User: My target is a HEPN domain-containing protein from unclassified Candidatus Aminicenantes.

Its sequence is: MQKVERWRIKQLESNLKDIASLLLKFGHPEWANVFLHYAEEAQGIYLARRFPVWQLKNLIRNIRFCFKQSSSLFNIPLQVIHNGRQSQKEIELVAEFHSLFHLLAELEEKLKEKIH

My starting minibinder, 89 residues long, is: PGLREQIRQRRIVIRQLAQTIEFLRRLLAITQREAEEQGASEEIEERIEDIKNQILFLKRMQGKLKHQIEEFEEELRRYRRQGIPPPDD

The two are predicted to dock like this:
């Protein structure tokens, strides 16, 4: 029996969707599409009748690959030039990445707790 | 939001990033100890590299926010030198 609660997968989906939306607003549509695709994968895992442990493991691994130093995501510019609303969206993107890294670590630890 | 609020918001996020970086450093140490005790595998070494990349990514974001704060503080100093109230309250 695995220990990952389904609400954590819904949280992952929401986190990835929010990242995709913000990346699109900042003019990074290719990266936005990548994160939207992963959000759709998370949704599929959430809705599956039997919890697909291997699909979640692969999803987590694929998401982490986006943050390799060779990735163009690593050098995504954070720009603060004008009013606070644009600045607020940039801060929101940083906060979403911060939350994602916590969530990925939590999911991986819960997957390690699965024995059977 | 004005300049002071933009500085405040960034300091909050910088603090959150520092907490997550510290969490990831502890996770890195645990994972490295697992590699020493159980023998390194390709899977364990990949996890170690992933954690290192996440730390570097967050440190890069933290550095960008610190630079933005420096820009806002310089702008506040310019308003003060001119005797003009900054746009924020």
């Amino acid at each position: 029996m695995q220990k990952v609660e389904r609400w954590r997968i819904k949280q992952l989906e929401s986190n990835l969707k929010d990242i995709a939306s913000l990346l699109l607003k900042f003019g990074h549509p290719e990266w936005a599409n990548v994160f939207l695709h992963y959000a759709e994968e998370a949704q599929g895992i959430y809705l599956a009748r039997r919890f697909p442990v291997w699909q979640l493991k692969n999803l987590i691994r694929n998401i982490r690959f986006c943050f390799k130093q060779s990735s163009s995501l690593f050098n995504i510019p954070l720009q603060v030039i004008h009013n606070g609303r644009q600045s607020q969206k940039e801060i929101e993107l940083v906060a979403e990445f911060h939350s994602l890294f916590h969530l990925l670590a939590e999911l991986e630890e819960k997957l390690k707790e699965k024995i059977h | 939001p004005g300049l002071r609020e933009q500085i405040r918001q960034r300091r909050i996020v910088i603090r959150q990033l520092a907490q997550t970086i510290e969490f990831l450093r502890r996770l890195l140490a645990i994972t490295q100890r697992e590699a020493e005790e159980q023998g390194a595998s390709e899977e364990i070494e990949e996890r170690i590299e992933d954690i290192k990349n996440q730390i570097l990514f967050l440190k890069r974001m933290q550095g960008k926010l610190k630079h933005q704060i420096e820009e806002f503080e310089e702008e506040l100093r310019r308003y003060r030198r001119q005797g003009i109230p900054p746009p924020d309250d």

What is the site like?

Advisor: It is a mostly helical surface, mixing nonpolar and charged side chains, against which two binder helices lie. All structures and binding outcomes here are computed, not measured.

User: The first candidate changes binder Leu56 to Met and Phe57 to Ala. Leu56 touches target Gln69 and Phe74; Phe57 nestles among target Phe67, Phe74, Phe97 and Phe101. Is it a weaker or stronger partner?

Advisor: Far weaker, the predictions suggest. No reliable binding pose emerges, plausibly because alanine leaves the aromatic cluster unfilled, though Met56 may contribute.

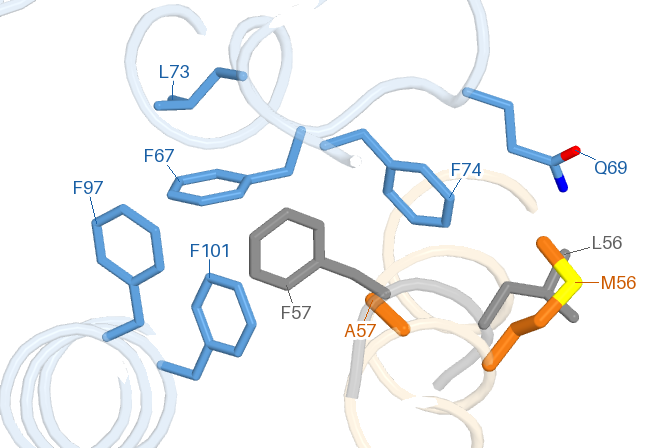
Phe57 to Ala and Leu56 to Met, with old side chains gray, new ones orange, and target residues, including Phe74 and Phe97, blue. The close-ups each come from a single predicted structure, whose polar contacts are dashed; some don't hold up in repeat predictions, and the text doesn't count them.

User: Next come Gln16 to His, Glu46 to Asn, Met61 to Tyr and Lys64 to Leu. Gln16 grazes target His98, Glu46 pairs with target Arg61, and Met61 and Lys64 touch target Leu78. Is binding worse or better?

Advisor: Much worse, as modelled. Asn46 loses the salt bridge, Tyr61 rests only on target Val94, and His16 and Leu64 make glancing contact. Both charge pairing and packing probably suffer.

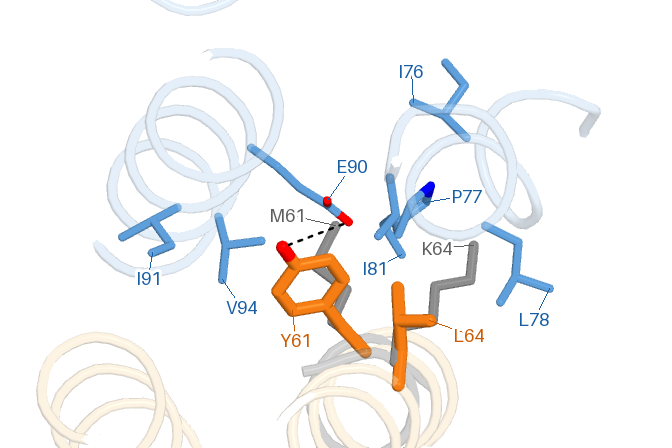
Met61 to Tyr and Lys64 to Leu near target Leu78, Glu90 and Val94.

User: Binder Glu71 has no lasting target contact. How does Glu71 to Asp fare against the incumbent, still the starting design?

Advisor: About equally in the predictions, so it isn't kept. Aspartate likewise makes no lasting contact and preserves the charge, which probably explains the tie.

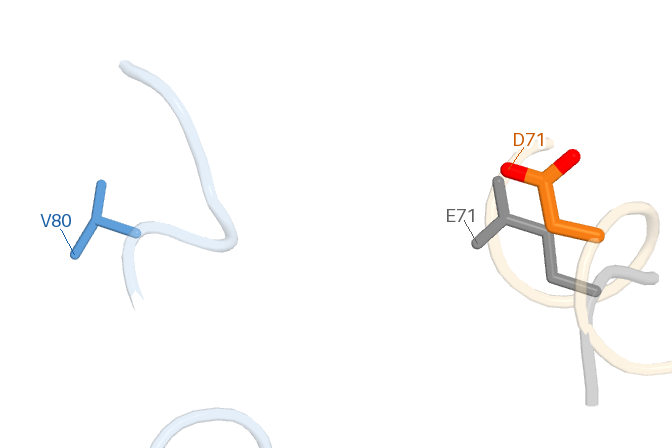
Glu71 to Asp, shown with target Val80.

User: What would you expect from Arg10 to Trp with Phe57 to Tyr? Arg10 lies against target Ile91, and Phe57 fills the aromatic cluster.

Advisor: Probably much weaker predicted binding, with no dependable pose. Tyrosine's hydroxyl may be hard to bury among phenylalanines, but the bulky tryptophan could also be responsible.

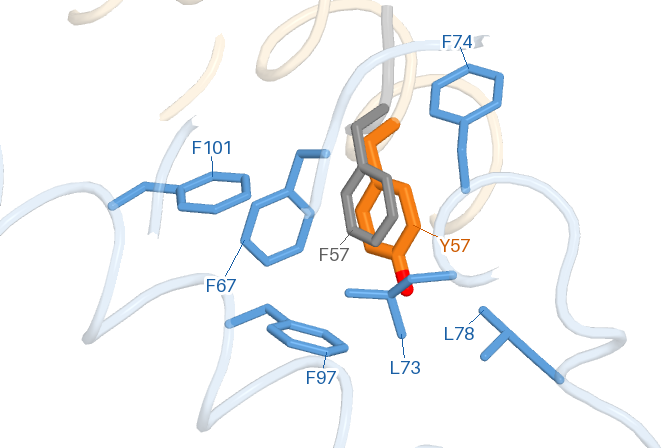
Phe57 to Tyr among target Phe67, Phe74, Phe97 and Phe101.

User: Take Glu46 to Val, Leu58 to Phe, Arg60 to Tyr and Met61 to Arg. The originals touch target Arg61, Phe101, Phe74 and Val94, respectively. Does affinity go up or down?

Advisor: Predicted affinity goes sharply down, and the binder shifts. Phe58 adds target Phe97 and Tyr60 keeps its partners, but Val46 loses the salt bridge and binder Arg61 leaves target Val94 and Phe97. Those losses may dominate.

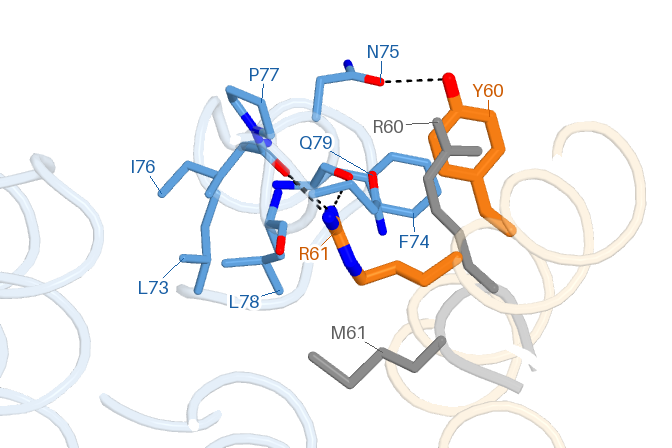
Met61 to Arg and Arg60 to Tyr beside target Phe74, Asn75, Ile76 and Leu78.

User: Now Arg10 to Leu, Leu17 to Ile, Asn53 to His and Leu65 to Ile. Arg10 touches target Ile91, Leu17 and, faintly, Leu65 touch target Val94, and Asn53 hydrogen-bonds to target Gln69. True or false: this binds less well than the incumbent.

Advisor: True, it is predicted to bind less well. The new aliphatic residues keep those partners, but His53 loses the hydrogen bond, as does binder Thr20 with target His102. Either loss might matter.

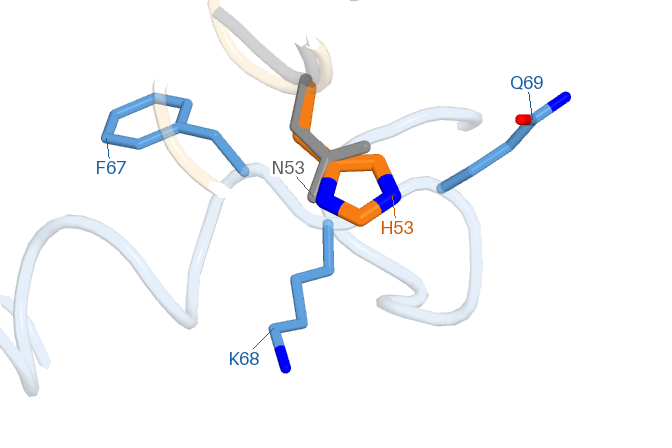
Asn53 to His beside target Lys68 and Gln69.

User: Thr20 to Ser comes with Phe72 to Leu. Thr20 hydrogen-bonds to target His98 and His102, while Phe72 has no regular partner. Weaker or stronger?

Advisor: Stronger, it appears from the models, making this the incumbent. Ser20 keeps both bonds, and binder Leu17 and Leu58 now reach target His98. Dropping a methyl may allow a closer fit, though Leu72, still without a partner, could help indirectly.

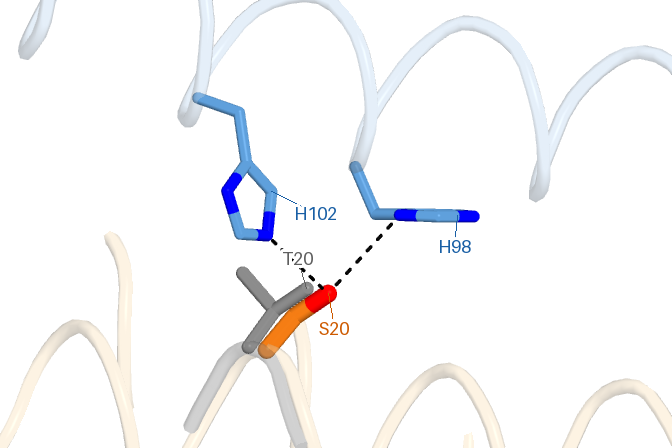
Thr20 to Ser beside target His98 and His102.

User: Next are Gln16 to Lys, Phe23 to Lys, Arg60 to Leu and Leu72 to Phe. Gln16 grazes target His98, Phe23 covers target His102 and Ala105, and Arg60 hydrogen-bonds to target Asn75 and the Phe74 backbone. Is binding worse or better?

Advisor: Better, by prediction, and all are carried forward. In a shifted pose, Lys23 forms a salt bridge with target Glu109, Lys16 engages target His98, Leu60 lies on target Phe74 and Leu78, and Phe72 brushes target Arg85. Charge matching and nonpolar packing may both contribute.

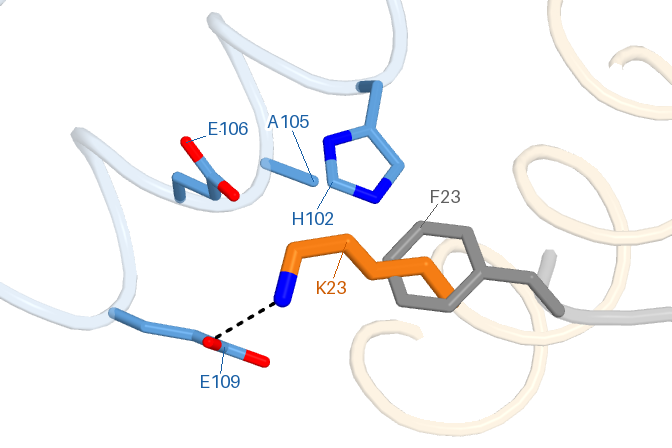
Phe23 to Lys near target His102, Glu106 and Glu109.

User: With binder Lys23 touching target Glu106 and pairing with Glu109, how does Lys23 to Tyr fare against this new incumbent?

Advisor: It fares far worse in the models. Tyrosine touches target His102 and Ala105 but neither glutamate, suggesting that this acidic patch favors a positive charge over a ring.

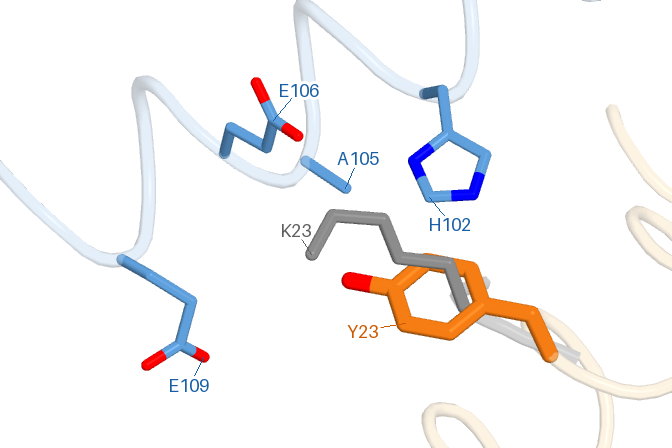
Lys23 to Tyr near target Ala105, Glu106 and Glu109.

User: Binder Leu17 rests on target Val94. What should Leu17 to Lys do to binding, if anything?

Advisor: It is expected to weaken it greatly. No convincing complex forms, probably because burying a charge against valine is costly.

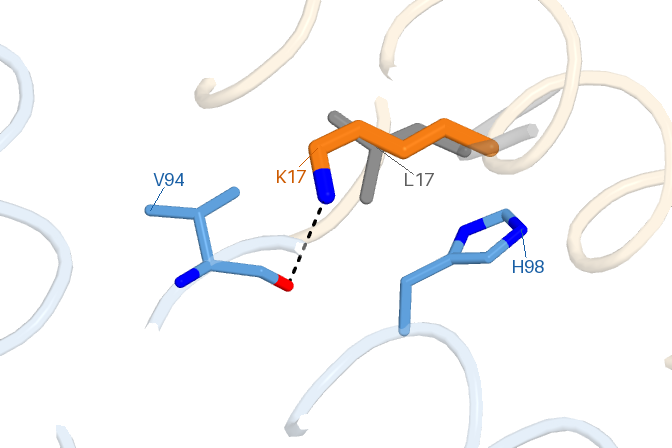
Leu17 to Lys near target Val94 and His98.

User: Binder Gln9 hydrogen-bonds to target Gln88, and Glu75 pairs with target Arg85. Do Gln9 to Gly and Glu75 to Phe push affinity up or down?

Advisor: Down, and steeply, as computed. Neither replacement holds a target contact. The lost polar links probably hurt, and glycine may also loosen the first helix.

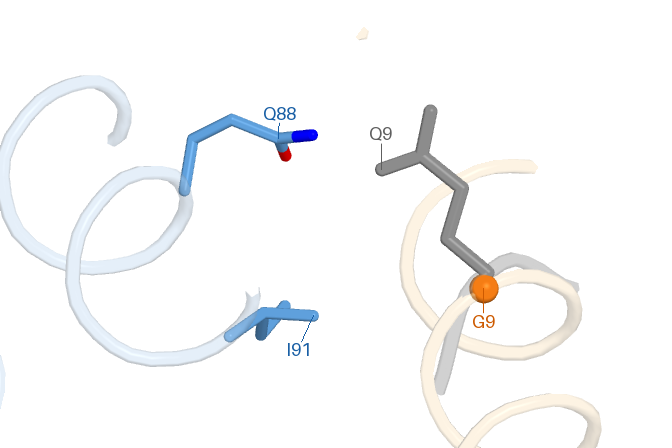
Gln9 to Gly near target Gln88 and Ile91.

User: Binder Ser20 now hydrogen-bonds to the side chain and backbone of target His98. True or false: with Ser20 to Leu, binding falls short of the incumbent's.

Advisor: True, predicted binding is weaker. Leucine touches target His98, Phe101 and His102, but the hydrogen bonds vanish, the pose moves and binder Lys23 loses its salt bridge. The extra bulk seems to displace the helix.

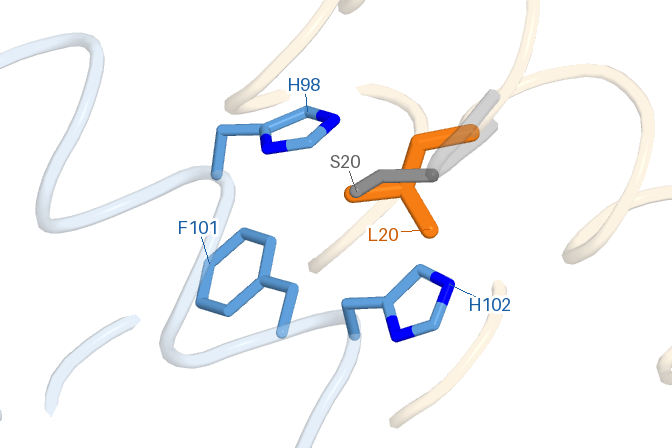
Ser20 to Leu against target His98, Phe101 and His102.

User: Consider Phe57 to Asn with Lys64 to His. Phe57 occupies the aromatic cluster, and Lys64 lies along target Leu78, Ile81 and His82. Is this a weaker or stronger partner?

Advisor: Far weaker in the predictions, with no settled pose. Small, polar asparagine probably suits the cluster poorly, although His64 may share the blame.

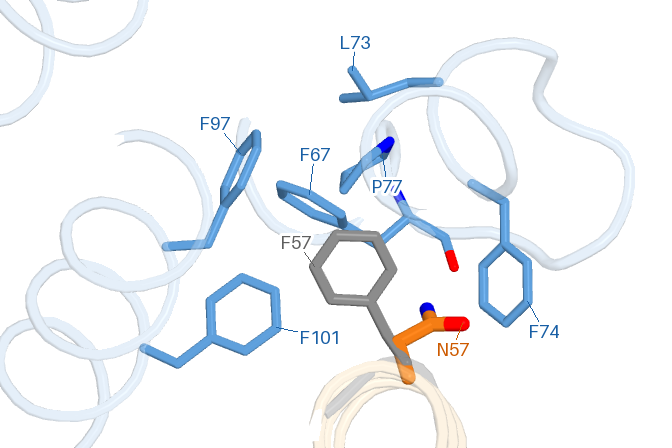
Phe57 to Asn, overlaid on the incumbent's pose, among target Phe67, Phe74, Phe97 and Phe101.

User: Another candidate has Gln19 to Leu, Phe57 to His, Leu65 to Glu and Gln68 to Met. Gln19 skims target His98, Phe57 sits in the cluster, and Leu65 and Gln68 contact target Ile81. Worse or better?

Advisor: Much worse, as predicted, and the binder cannot be placed reliably. Histidine and glutamate bring polarity to nonpolar contacts, a plausible cause, but no mutation is isolated.

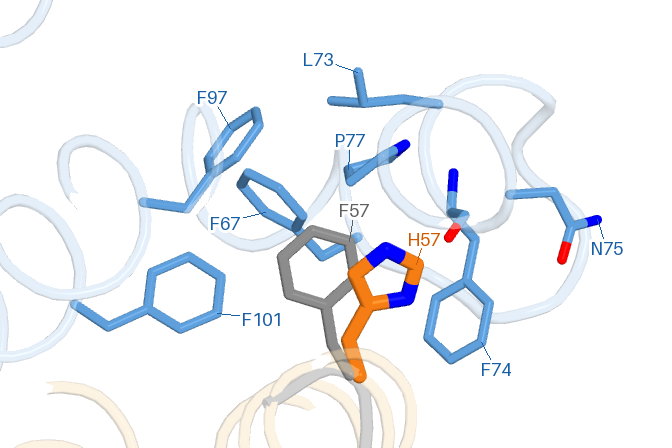
Phe57 to His, overlaid on the incumbent's pose, near target Phe67, Phe74 and Phe97.

User: Binder Asn53 hydrogen-bonds to target Gln69, and Leu60 spans target Phe74 and Leu78. How does Asn53 to Thr with Leu60 to Glu fare?

Advisor: It is predicted to fare far worse. Thr53 loses the bond, and Glu60 keeps only target Phe74. A carboxylate probably suits that greasy surface poorly, though either mutation could matter.

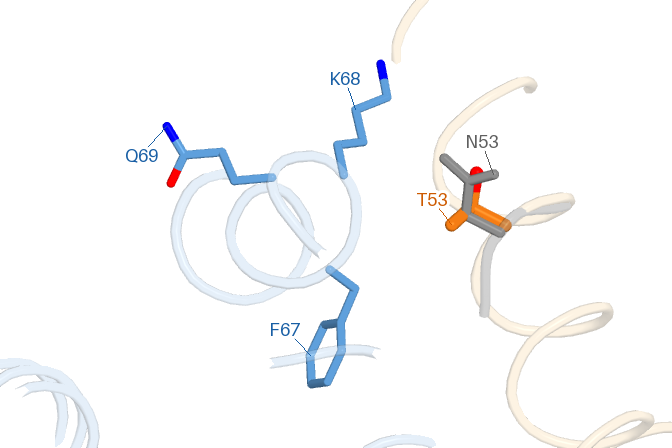
Asn53 to Thr near target Phe67 and Gln69.

User: Binder Gln54 touches target Phe101 and hydrogen-bonds to target Arg64. What would Gln54 to Met do to binding?

Advisor: Probably strengthen it, the predictions say, so this becomes the incumbent. Methionine gives up the hydrogen bond but still touches both residues. Its flexible, nonpolar chain likely fits better beside the ring and the arginine's hydrocarbon stem.

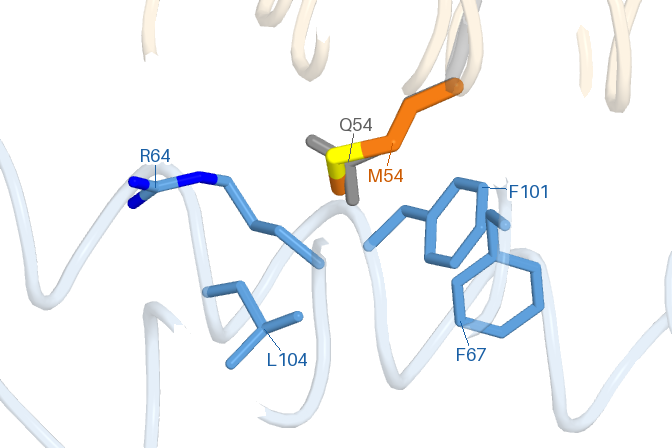
Gln54 to Met beside target Arg64 and Phe101.

User: Take Leu24 to Tyr, Glu34 to Asn, Arg47 to Ala and Leu58 to Ile. Both leucines touch target Phe101, Glu34 pairs with target Lys112, and Arg47 sits near the like-charged target Arg64 and Lys112. Is affinity up or down?

Advisor: Far down, as modelled. Tyr24 and Ile58 still touch target Phe101 and Ala47 removes the repulsion, but Asn34 loses the salt bridge. That loss, or tyrosine's bulk, may outweigh any relief.

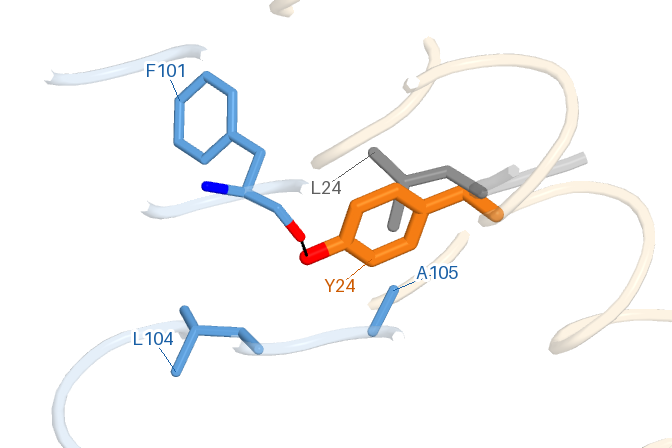
Leu24 to Tyr near target Phe101 and Ala105.

User: Which design is best overall?

Advisor: The one carrying Gln16 to Lys, Thr20 to Ser, Phe23 to Lys, Gln54 to Met and Arg60 to Leu. It has a confidently modelled interface and is predicted to bind far better than the start.

Its sequence is: PGLREQIRQRRIVIRKLAQSIEKLRRLLAITQREAEEQGASEEIEERIEDIKNMILFLKLMQGKLKHQIEEFEEELRRYRRQGIPPPDD

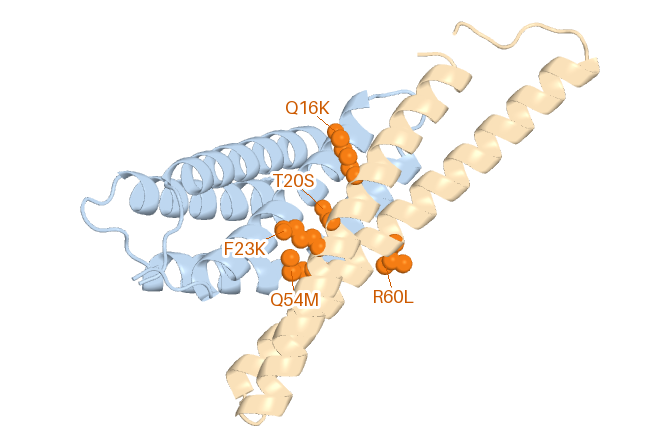
The final complex, with the target pale blue, the binder pale orange and side chains that differ from the start as orange spheres.

User: What does this target want from a binder?

Advisor: The predictions favor a nonpolar center: binder Phe57 in the target's phenylalanine cluster, Leu17 on target Val94, Met54 beside target Phe101, and Leu60 and Met61 alongside. They also favor a small hydrogen-bonding residue at binder position 20 and lysine at 23, facing target Glu109. Binder Glu34, Glu46 and Glu75 meet positive charges around the rim, and Asn53 bonds to target Gln69, though their individual worth is untested.

The models argue against lysine at binder position 17, bulk at 20, tyrosine at 23 and stripping the rim's salt bridges. Above all, they favor keeping Phe57: every candidate replacing it, always alongside other mutations, lacks a reliable pose.